Side-chain changes in a minibinder against a DUF7674 protein

The target is a DUF7674 domain-containing protein from Chryseobacterium.

Target sequence: MEKELILNLFNRIPDFKTKFDLDDDDPLFIVFGGLGTYIEELHNSKYKIVKYNIKSATIKNDQDILNIIFNYLSEIFNNDDQEIHNLINVSVWEVIPTLKHGYVIAKDFMSDLMYSEFLKNYPYENHKNDWDNENYYSEEELRRIFEPDSADL

Starting binder sequence: MKPEAIARELSRHADRLRRGLPSELSLKPIGDNAPEFVDAIEELAEAGRIDAETQRELLALILIAEERVQSER

Predicted structure:
């Protein structure tokens, strides 16, 4: 099962293994930690993040890759396996609240089931001040974060 | 496994433990890979990639994980 998870992930995201210099037999928390870091890089590319006057590197097709990542995570999250849920929560989701637009990424790319669980573990109120700007999210973004899936409405 | 990835993930785990947060990950993967993880941390320290305080903290985590795994046998 663990090896099948890793091989499936490497097949879904072909450049991920090389980019993070991973092996087929690496422990899951190492591999999924790399996935969390990749989400951060993709977020920074998508929103053109600048830190210390340094622009983040541009990743071609960053939104498409984000979709692939979160579709993979949704597929394995649908299994009723607490170890998989714990792995995703600690190795992947923990990165998201630290990102400037992380809650928008979570709302936009997670399935409803994942987003509900993500918010239980990382409530916005506990993390809204992680960045040094109390108006960090726009009014539109805040509405999107807290509203039901628009496609159903 | 690459030493930087090992150090990154061990640091995340150590930070959760230091803050008193429950860790949802077992120490088992750390304890089961203890020799390789020690070698990676010592390699990074020798190369100047982590400071001595970080080295001590991560090696202590690995030791605790190794002792936990052995006591559960």
């Amino acid at each position: 099962m663990e090896k099948e998870l890793i091989l499936n992930l490497f097949n879904r995201i072909p450049d991920f293994k090389t980019k993070f210099d991973l092996d087929d037999d690496d422990p899951l928390f190492i591999v999924f930690g790399g996935l969390g870091t990749y989400i951060e890089e993709l977020h920074n590319s998508k929103y053109k993040i600048v830190k210390y006057n340094i622009k983040s590197a541009t990743i071609k097709n960053d939104q498409d890759i984000l979709n692939i990542i979160f579709n993979y995570l949704s597929e394995i999250f649908n299994n009723d396996d607490q170890e998989i849920h714990n792995l995703i929560n600690v190795s992947v989701w923990e990165v998201i609240p630290t990102l400037k637009h992380g809650y928008v990424i979570a709302k936009d790319f997670m399935s409803d089931l994942m987003y509900s669980e993500f918010l239980k573990n990382y409530p916005y109120e506990n993390h809204k001040n992680d960045w040094d700007n109390e108006n960090y999210y726009s009014e539109e973004e805040l509405r999107r974060i807290f509203e039901p899936d628009s496609a159903d409405l | 496994m690459k030493p930087e990835a090992i150090a990154r993930e061990l640091s995340r785990h150590a930070d959760r433990l230091r803050r008193g947060l429950p860790s949802e990950l077992s120490l088992k993967p750390i304890g089961d890979n203890a020799p390789e993880f020690v070698d990676a941390i010592e390699e990074l320290a020798e190369a100047g990639r982590i400071d001595a305080e970080t080295q001590r903290e991560l090696l202590a985590l690995i030791l605790i994980a190794e002792e936990r795994v052995q006591s559960e046998r």

All the structures here are computed rather than measured, so read every effect on binding as a prediction.

Mutant 1. L25T, in the binder's second helix, leaves predicted binding unchanged. It trades leucine for a smaller, more polar side chain, but the model cannot place the binder reliably with either residue, so there are no trustworthy contacts to compare. The starting sequence remains the working design.

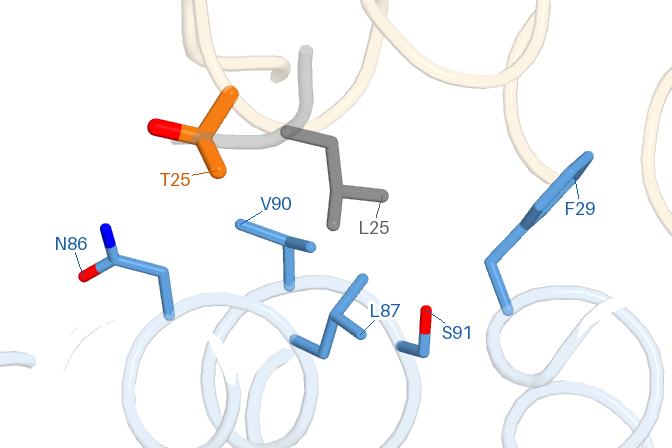
L25T near target Phe29, Leu87 and Val90, with the old side chain in gray, the new one in orange and target residues in blue, as in all the close-ups. In every panel, a dashed line is a polar contact in that particular model; the discussion ignores those that don't recur across predictions.

Mutant 2. E9M, in the first helix, is predicted to be damaging. A flexible hydrophobic side chain replaces an acidic one, and the binder still has no well-defined position on the target. Contacts therefore cannot explain the loss, and Glu9 stays.

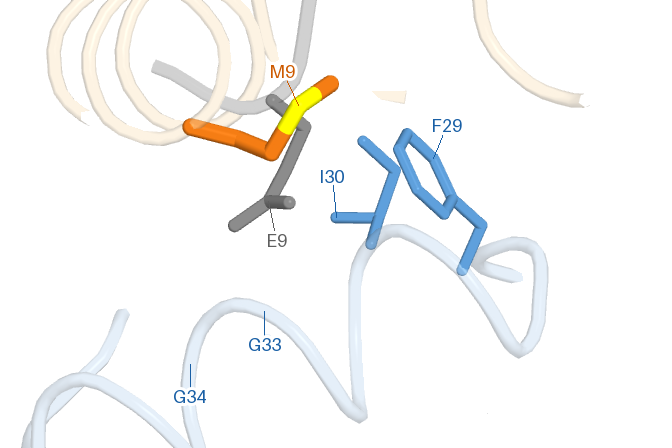
E9M with target Phe29, Ile30, Gly33 and Gly34.

Mutant 3. R8M, E9L, D15F and L17Y together reduce predicted binding. All lie in the first helix, and three replace charged residues with hydrophobic ones. The placement is as uncertain as before, so the extra greasy surface yields no recognizable interface. No single change can be blamed, and none is kept.

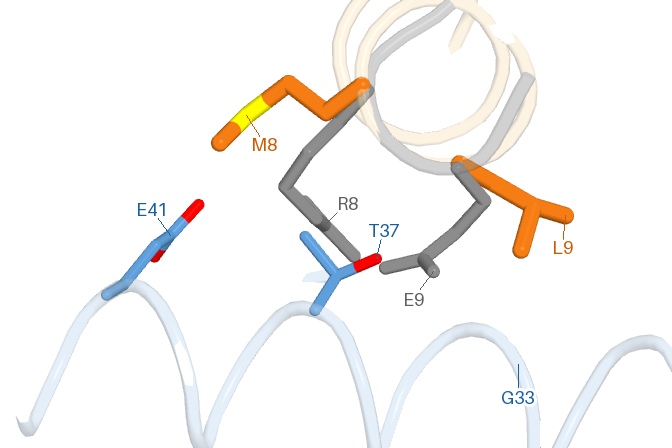
R8M and E9L near target Gly33, Thr37 and Glu41, with the old binder superimposed on the new pose.

Mutant 4. A5L gives a large predicted gain. Where the Ala5 version has no dependable binding mode, this one settles into place, with Leu5 of the first helix resting against target Phe20, Ile30 and Gly34. Glycine has no side chain, so it leaves room on a helix surface, here next to hydrophobic neighbors. Leucine probably fills space that alanine is too short to reach. This becomes the working design.

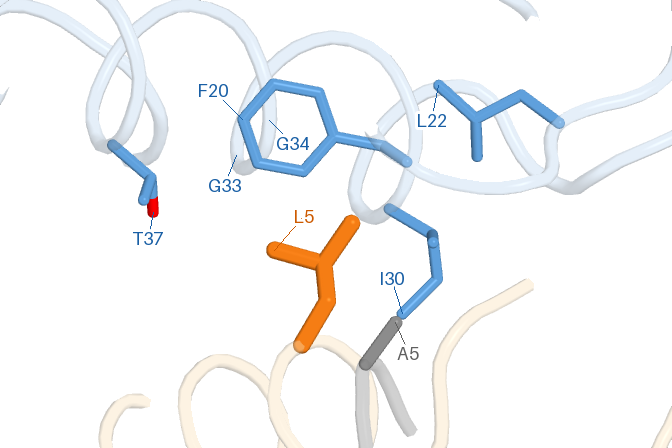
A5L with target Phe20, Ile30, Gly34 and nearby residues.

Mutant 5. L5S, R16D and F37Y are predicted to be severely damaging, and the defined pose disappears. In the working design, Leu5 occupies its hydrophobic patch, Arg16 lies against target Val90 and forms a salt bridge with target Glu94, and binder Phe37 covers target Phe29 and Ile30. The changes shrink the first, reverse the charge of the second and add a hydroxyl to the third. Any of these could contribute, and all are dropped.

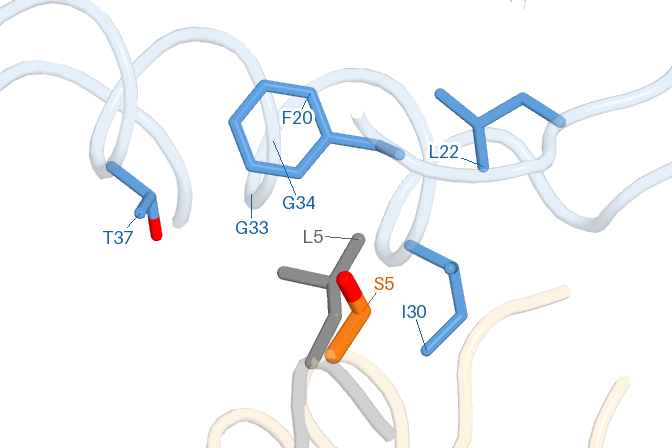
L5S near target Phe20, Ile30 and Gly34, with the mutant superimposed on the earlier design's pose.

Mutant 6. With M1D, I6T and R16E, predicted binding is sharply reduced. Before the changes, binder Met1 makes a backbone-to-backbone hydrogen bond with target Asp21 and leans on target Asp26, Pro27 and Ile30, while binder Ile6 just grazes that same Ile30. Afterward, no reliable pose remains. Acids at positions 1 and 16 would face target Asp26 and Glu94, so repulsion is a reasonable suspect, though neither change is isolated. The working design stands.

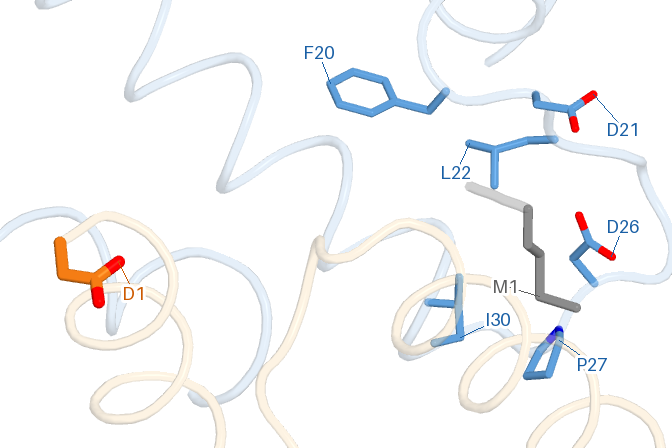
M1D near target Asp21, Asp26, Pro27 and Ile30, with the mutant superimposed on the earlier design's pose.

Mutant 7. E36Q is predicted to be tolerated, with no real benefit. Glu36, in the second helix, has no consistent contact with the target, and the neutral glutamine only brushes target Asp26. Binder Leu5 also picks up target Gly33. Position 36 appears peripheral, and the change is not adopted.

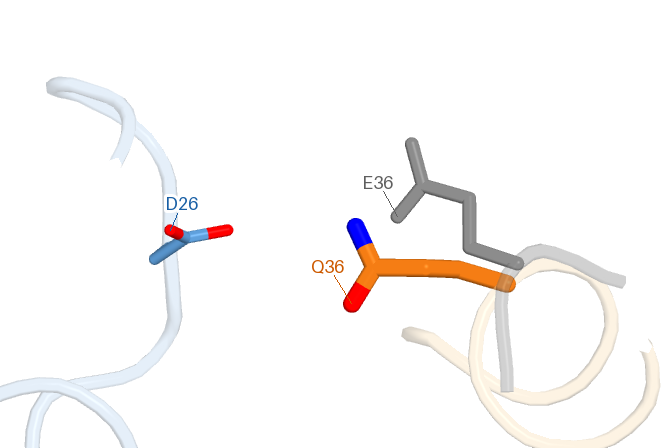
E36Q beside target Asp26.

Mutant 8. L5V, E9L, H13R and P29N produce a predicted loss. The binder adopts a different pose, in which Val5 meets target Phe20, Gly33 and Gly34 but misses Ile30. Binder Glu9 lies across target Phe29, Ile30 and Gly33, whereas Leu9 retains only Gly33. Positions 13 and 29 both leave target Phe29: Arg13 bonds to the backbone of target Val90 and pairs with Glu94, and Asn29 moves against Val90. The new polar contacts seem not to repay the lost hydrophobic coverage, and the set is discarded.

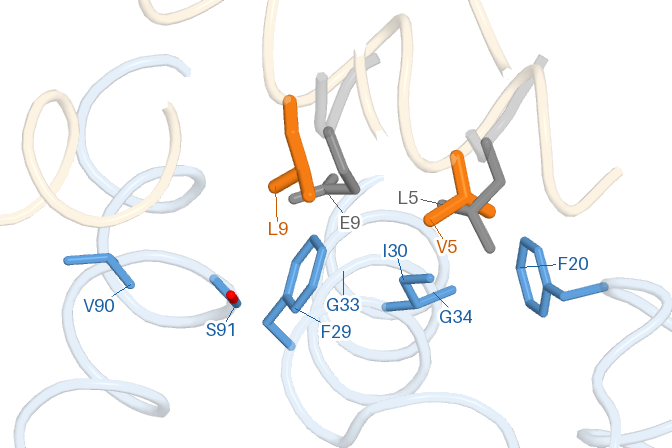
L5V and E9L with target Phe20, Phe29, Ile30, Gly33 and Gly34.

Mutant 9. E9Y, H13K, E24S and L25I bring a large predicted loss. The pose shifts, and Tyr9 gives up target Phe29 and Ile30, keeping Gly33 and hydrogen bonding to Ser91. Lys13 leaves target Phe29 for the Val90 backbone and a salt bridge with Glu94. Ser24 loses target Asn86, which Ile25 now touches in place of Leu87 and Val90.

Elsewhere, binder Arg12 gains a hydrogen bond to target Thr37 and binder Arg16 a salt bridge with target Asp130, while the binder's N-terminus loses its backbone bonds to target Lys19 and Asp21. Again, new polar contacts accompany a retreat from the hydrophobic patch. Nothing is carried forward.

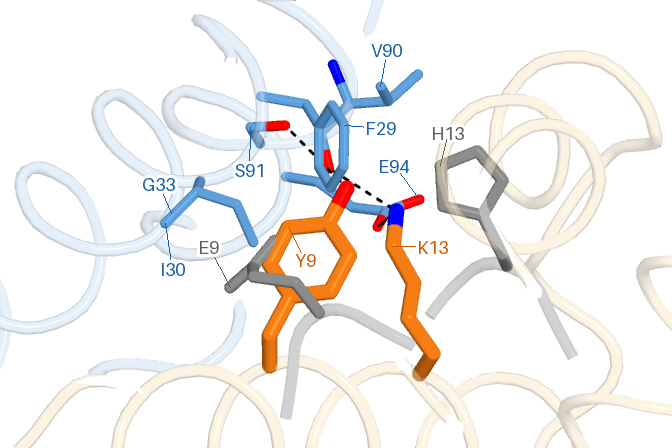
E9Y and H13K with target Phe29, Ile30, Val90, Ser91 and Glu94.

Mutant 10. E9D alone is predicted to be strongly damaging. Glu9 rests on target Phe29, Ile30 and Gly33, but with Asp9 the model no longer finds a convincing pose. The charge is the same, so glutamate may be contributing through its nonpolar stem. Aspartate, one methylene shorter, would hold its charge closer to the packed surface, and it is also a poorer helix former. Glu9 is retained.

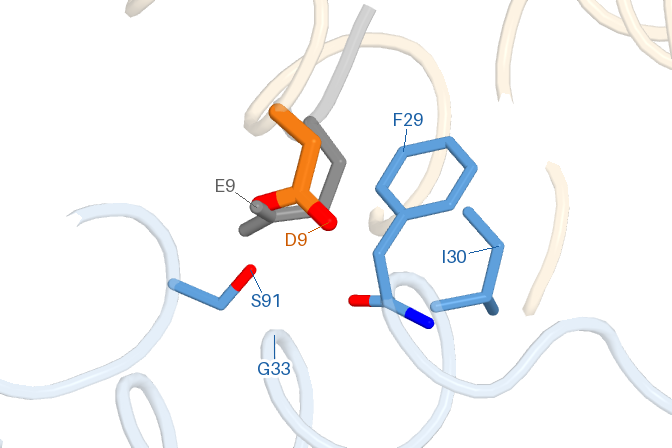
E9D with target Phe29, Ile30, Gly33 and Ser91.

Mutant 11. Predicted binding is greatly reduced by R16Q, L25I, N33H and F37W, and the placement becomes uncertain. Gln16 cannot reproduce the salt bridge to target Glu94. The other changes reshape second-helix residues that sit on the target: Leu25 on Leu87 and Val90, Asn33 on Pro27, and Phe37 on Phe29 and Ile30. Losing binder Arg16 again coincides with losing the pose, but always alongside other changes. The working design is kept.

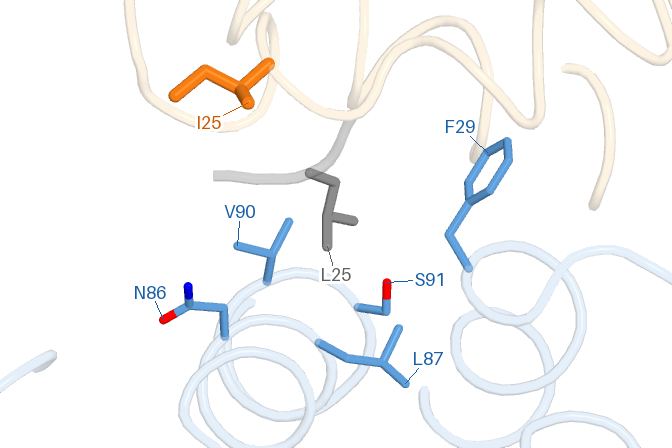
L25I near target Asn86, Leu87 and Val90, with the mutant superimposed on the earlier design's pose.

Mutant 12. L25F leaves predicted binding about where it is. The ring preserves leucine's contacts with target Leu87 and Val90 and also reaches target Phe29. There appears to be room for a larger hydrophobic residue here, but the added contact brings no clear advantage, so Leu25 stays.

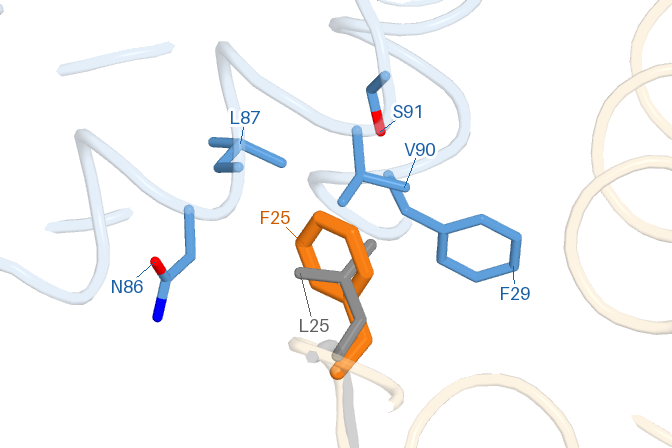
L25F with target Phe29, Leu87 and Val90.

Mutant 13. N33Q gives a predicted loss. Both asparagine and glutamine sit against target Pro27, so the contacts do not account for the difference. The longer amide may simply fit less comfortably beside this target loop. The binder keeps Asn33.

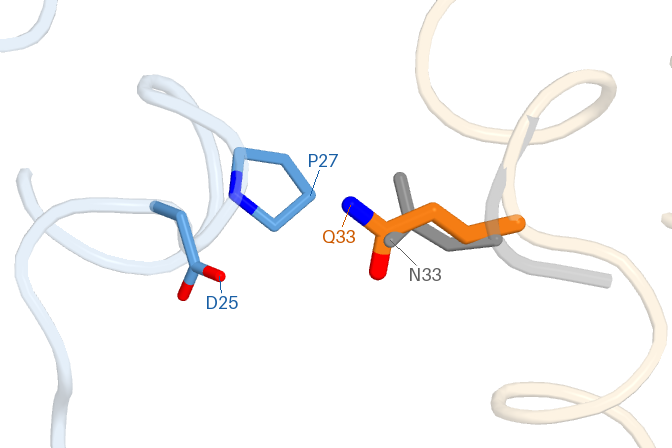
N33Q with target Asp25 and Pro27.

Mutant 14. M1A, E9S, I30M and N33H are predicted to be damaging as a group. Ala1 keeps the backbone bond to target Asp21 but loses methionine's reach to Asp26, Pro27 and Ile30. Ser9 retains only target Phe29, and binder Met30 meets that ring more lightly than isoleucine does. His33 stays on target Pro27.

There is some rearrangement too: binder Leu25 trades target Val90 for Asn86, binder Ser26 reaches target Phe29, and binder Pro29 reaches target Pro27. Thinner packing around target Ile30 is a plausible cause of the loss, and the changes are set aside.

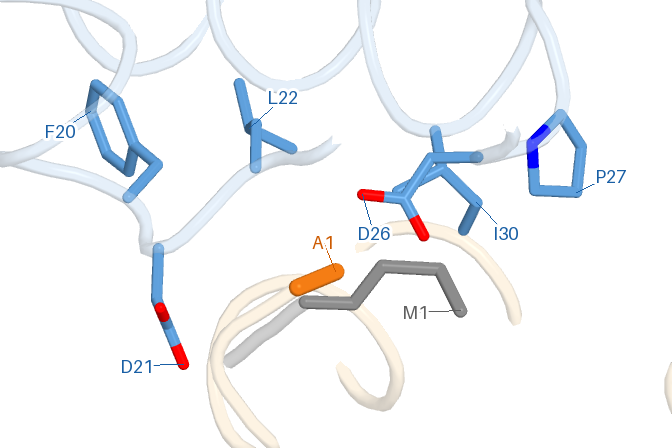
M1A with target Asp21, Asp26, Pro27 and Ile30.

Mutant 15. E9I, P22L, S26A and A60G improve predicted binding. Ile9 covers the same target residues as glutamate, Phe29, Ile30 and Gly33, without bringing a charge. Ala26 rests on target Val90, where serine has no lasting contact. Positions 22, in a loop, and 60, in the third helix, make no persistent contact before or after.

The pose shifts, so binder Met1 releases target Asp21, Asp26 and Pro27, while binder Lys2 forms salt bridges with target Asp23 and Asp26. Better hydrophobic matching at 9 and 26 is an appealing explanation, but neither is tested alone. All four changes enter the working design.

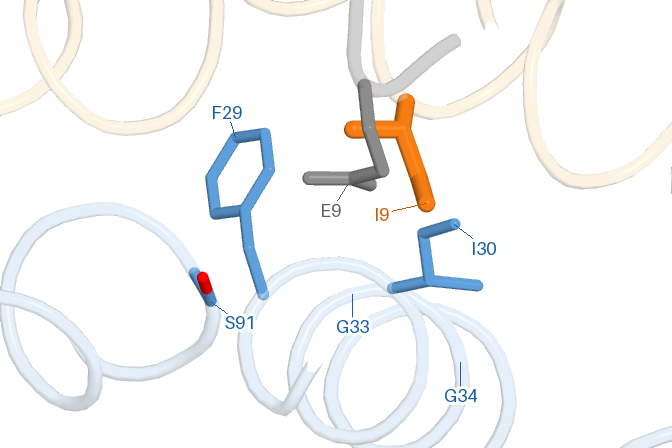
E9I with target Phe29, Ile30, Gly33 and Gly34.

Mutant 16. E36Q, on this new background, leaves predicted binding unchanged. Binder Glu36 now sits close to the like charge of target Asp26. Glutamine removes that pairing and lightly touches target Asp26, Pro27 and Ile30. The repulsion seems to cost little, perhaps because it lies at the edge of the interface, and the change is not kept here.

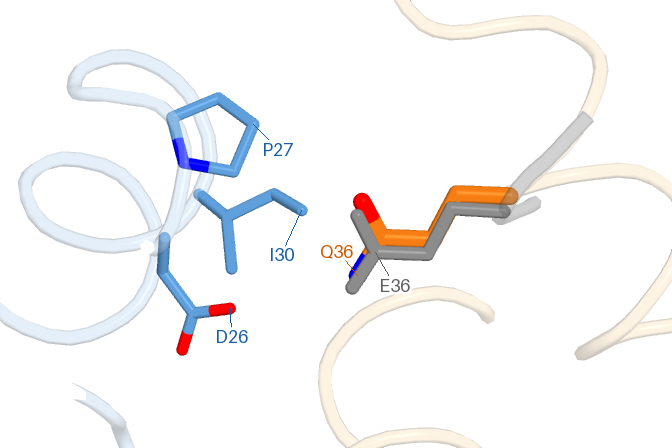
E36Q with target Asp26, Pro27 and Ile30.

Mutant 17. R12Q, S23G, L25A and P29I lead to a heavy predicted loss. Binder Arg12 hydrogen bonds to target Thr37 and the Gly33 backbone and lies against Val95, whereas Gln12 exchanges these for a bond to target Glu40. Gly23 loses a faint touch on target Val90, Ala25 only skims target Asn86 and Val90, and Ile29 keeps target Phe29 but loses Leu87.

Binder Lys2 gains a bond to the target Asp21 backbone but no longer packs against Asp26. Binder Leu5 and Asn33 also slip off target Thr37 and Pro27, respectively. The loosening spans both helices and cannot be pinned on one change. The working design stays.

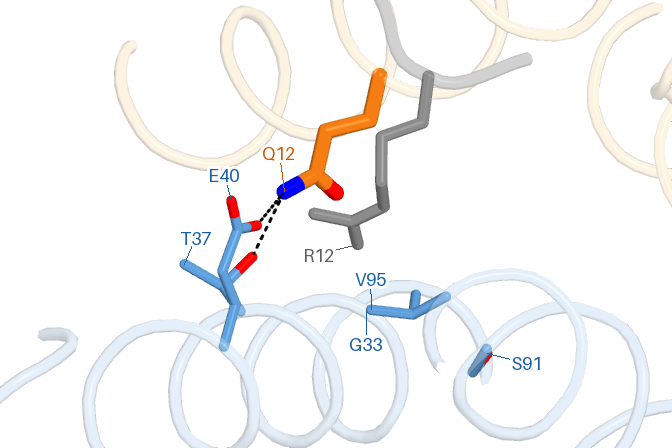
R12Q with target Gly33, Thr37, Glu40 and Val95.

Mutant 18. A26V is predicted to be tolerated. Valine keeps alanine's contact with target Val90 and extends to target Phe29, and binder Glu36 is no longer close to target Asp26. As with L25F, reaching that ring brings no evident reward, perhaps because other binder residues already cover it. Ala26 remains.

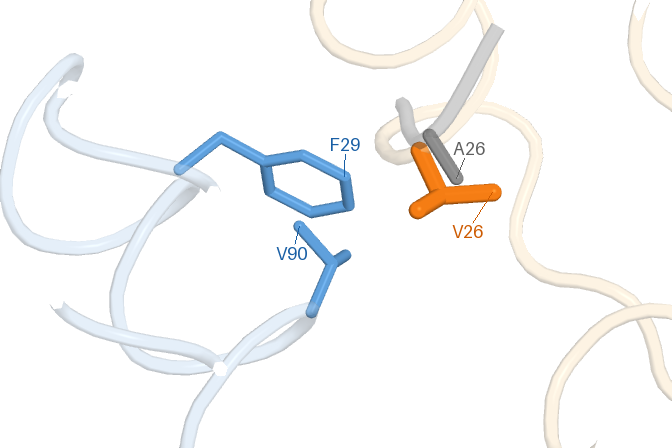
A26V with target Phe29 and Val90.

Mutant 19. M1S, E36Q and R73Q are predicted to be advantageous. Ser1 grazes target Phe20 and Asp21 just as methionine does, and position 73, at the C-terminus, has no regular contact with either residue. Gln36 again replaces the like-charge pairing with light touches on target Asp26, Pro27 and Ile30. Elsewhere, binder Arg19 gains a hydrogen bond to the backbone of target Asp130.

Since E36Q alone is neutral on this background, the gain seems to need at least one terminal change, though the local contacts do not show why. All three are carried forward.

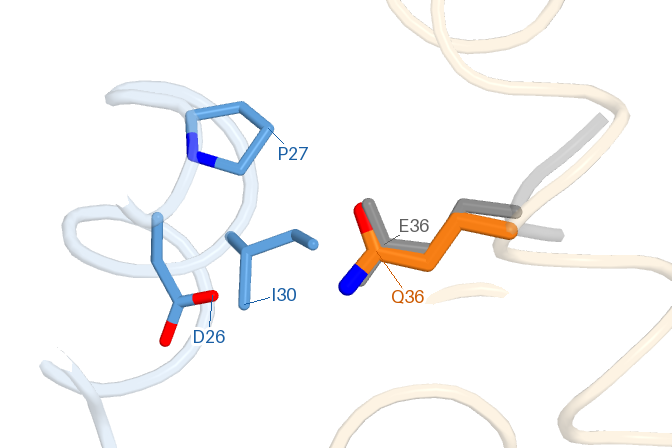
E36Q with target Asp26, Pro27 and Ile30.

Mutant 19 is the best design overall, with a confidently modeled interface and predicted binding far better than at the start. It carries M1S, A5L, E9I, P22L, S26A, E36Q, A60G and R73Q.

Final binder sequence: SKPELIARILSRHADRLRRGLLSELALKPIGDNAPQFVDAIEELAEAGRIDAETQRELLGLILIAEERVQSEQ

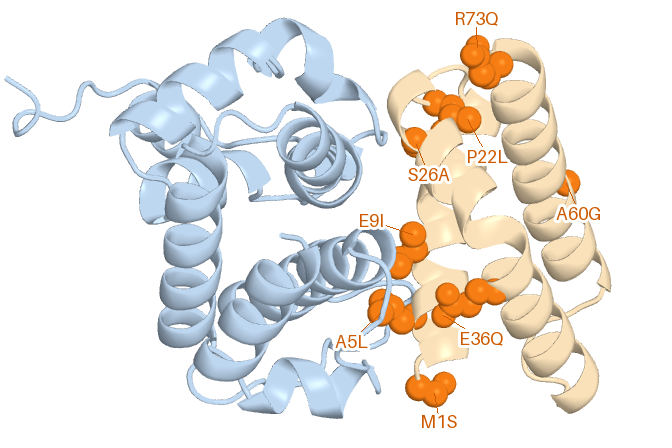
The whole final complex, with the target in pale blue, the binder in pale orange and the side chains that differ from the start as orange spheres.

What the predictions favor for this target is hydrophobic coverage of its Phe20, Phe29, Ile30, Gly33 and Gly34. Leucine at binder position 5 has the clearest support, giving a large predicted gain by itself. Position 9 does well as isoleucine in the final combination, but hydrophobicity alone is no guarantee: methionine fares worse in the starting design, as do combinations containing leucine or tyrosine. Binder Ile6, Pro29, Ile30 and Phe37 complete the packing around target Phe29 and Ile30, while binder His13, Leu25 and Ala26 cover target Asn86 and Val90.

Around this core, the models favor long basic side chains. Binder Lys2 pairs with target Asp23 and Asp26, Arg8 with target Glu41, and Arg16 with target Glu94. Binder Arg12 bonds to target Gly33 and Thr37, and Arg19 to the target Asp130 backbone. These roles rest on modeled contacts and, for Arg12 and Arg16, on combined changes.

The predictions argue against aspartate at binder position 9, glutamine at 33, and combinations that shrink Leu5, replace Arg12 or Arg16, or trade the hydrophobic patch for extra polar contacts. Added bulk at 25 or 26 is tolerated but offers no predicted gain.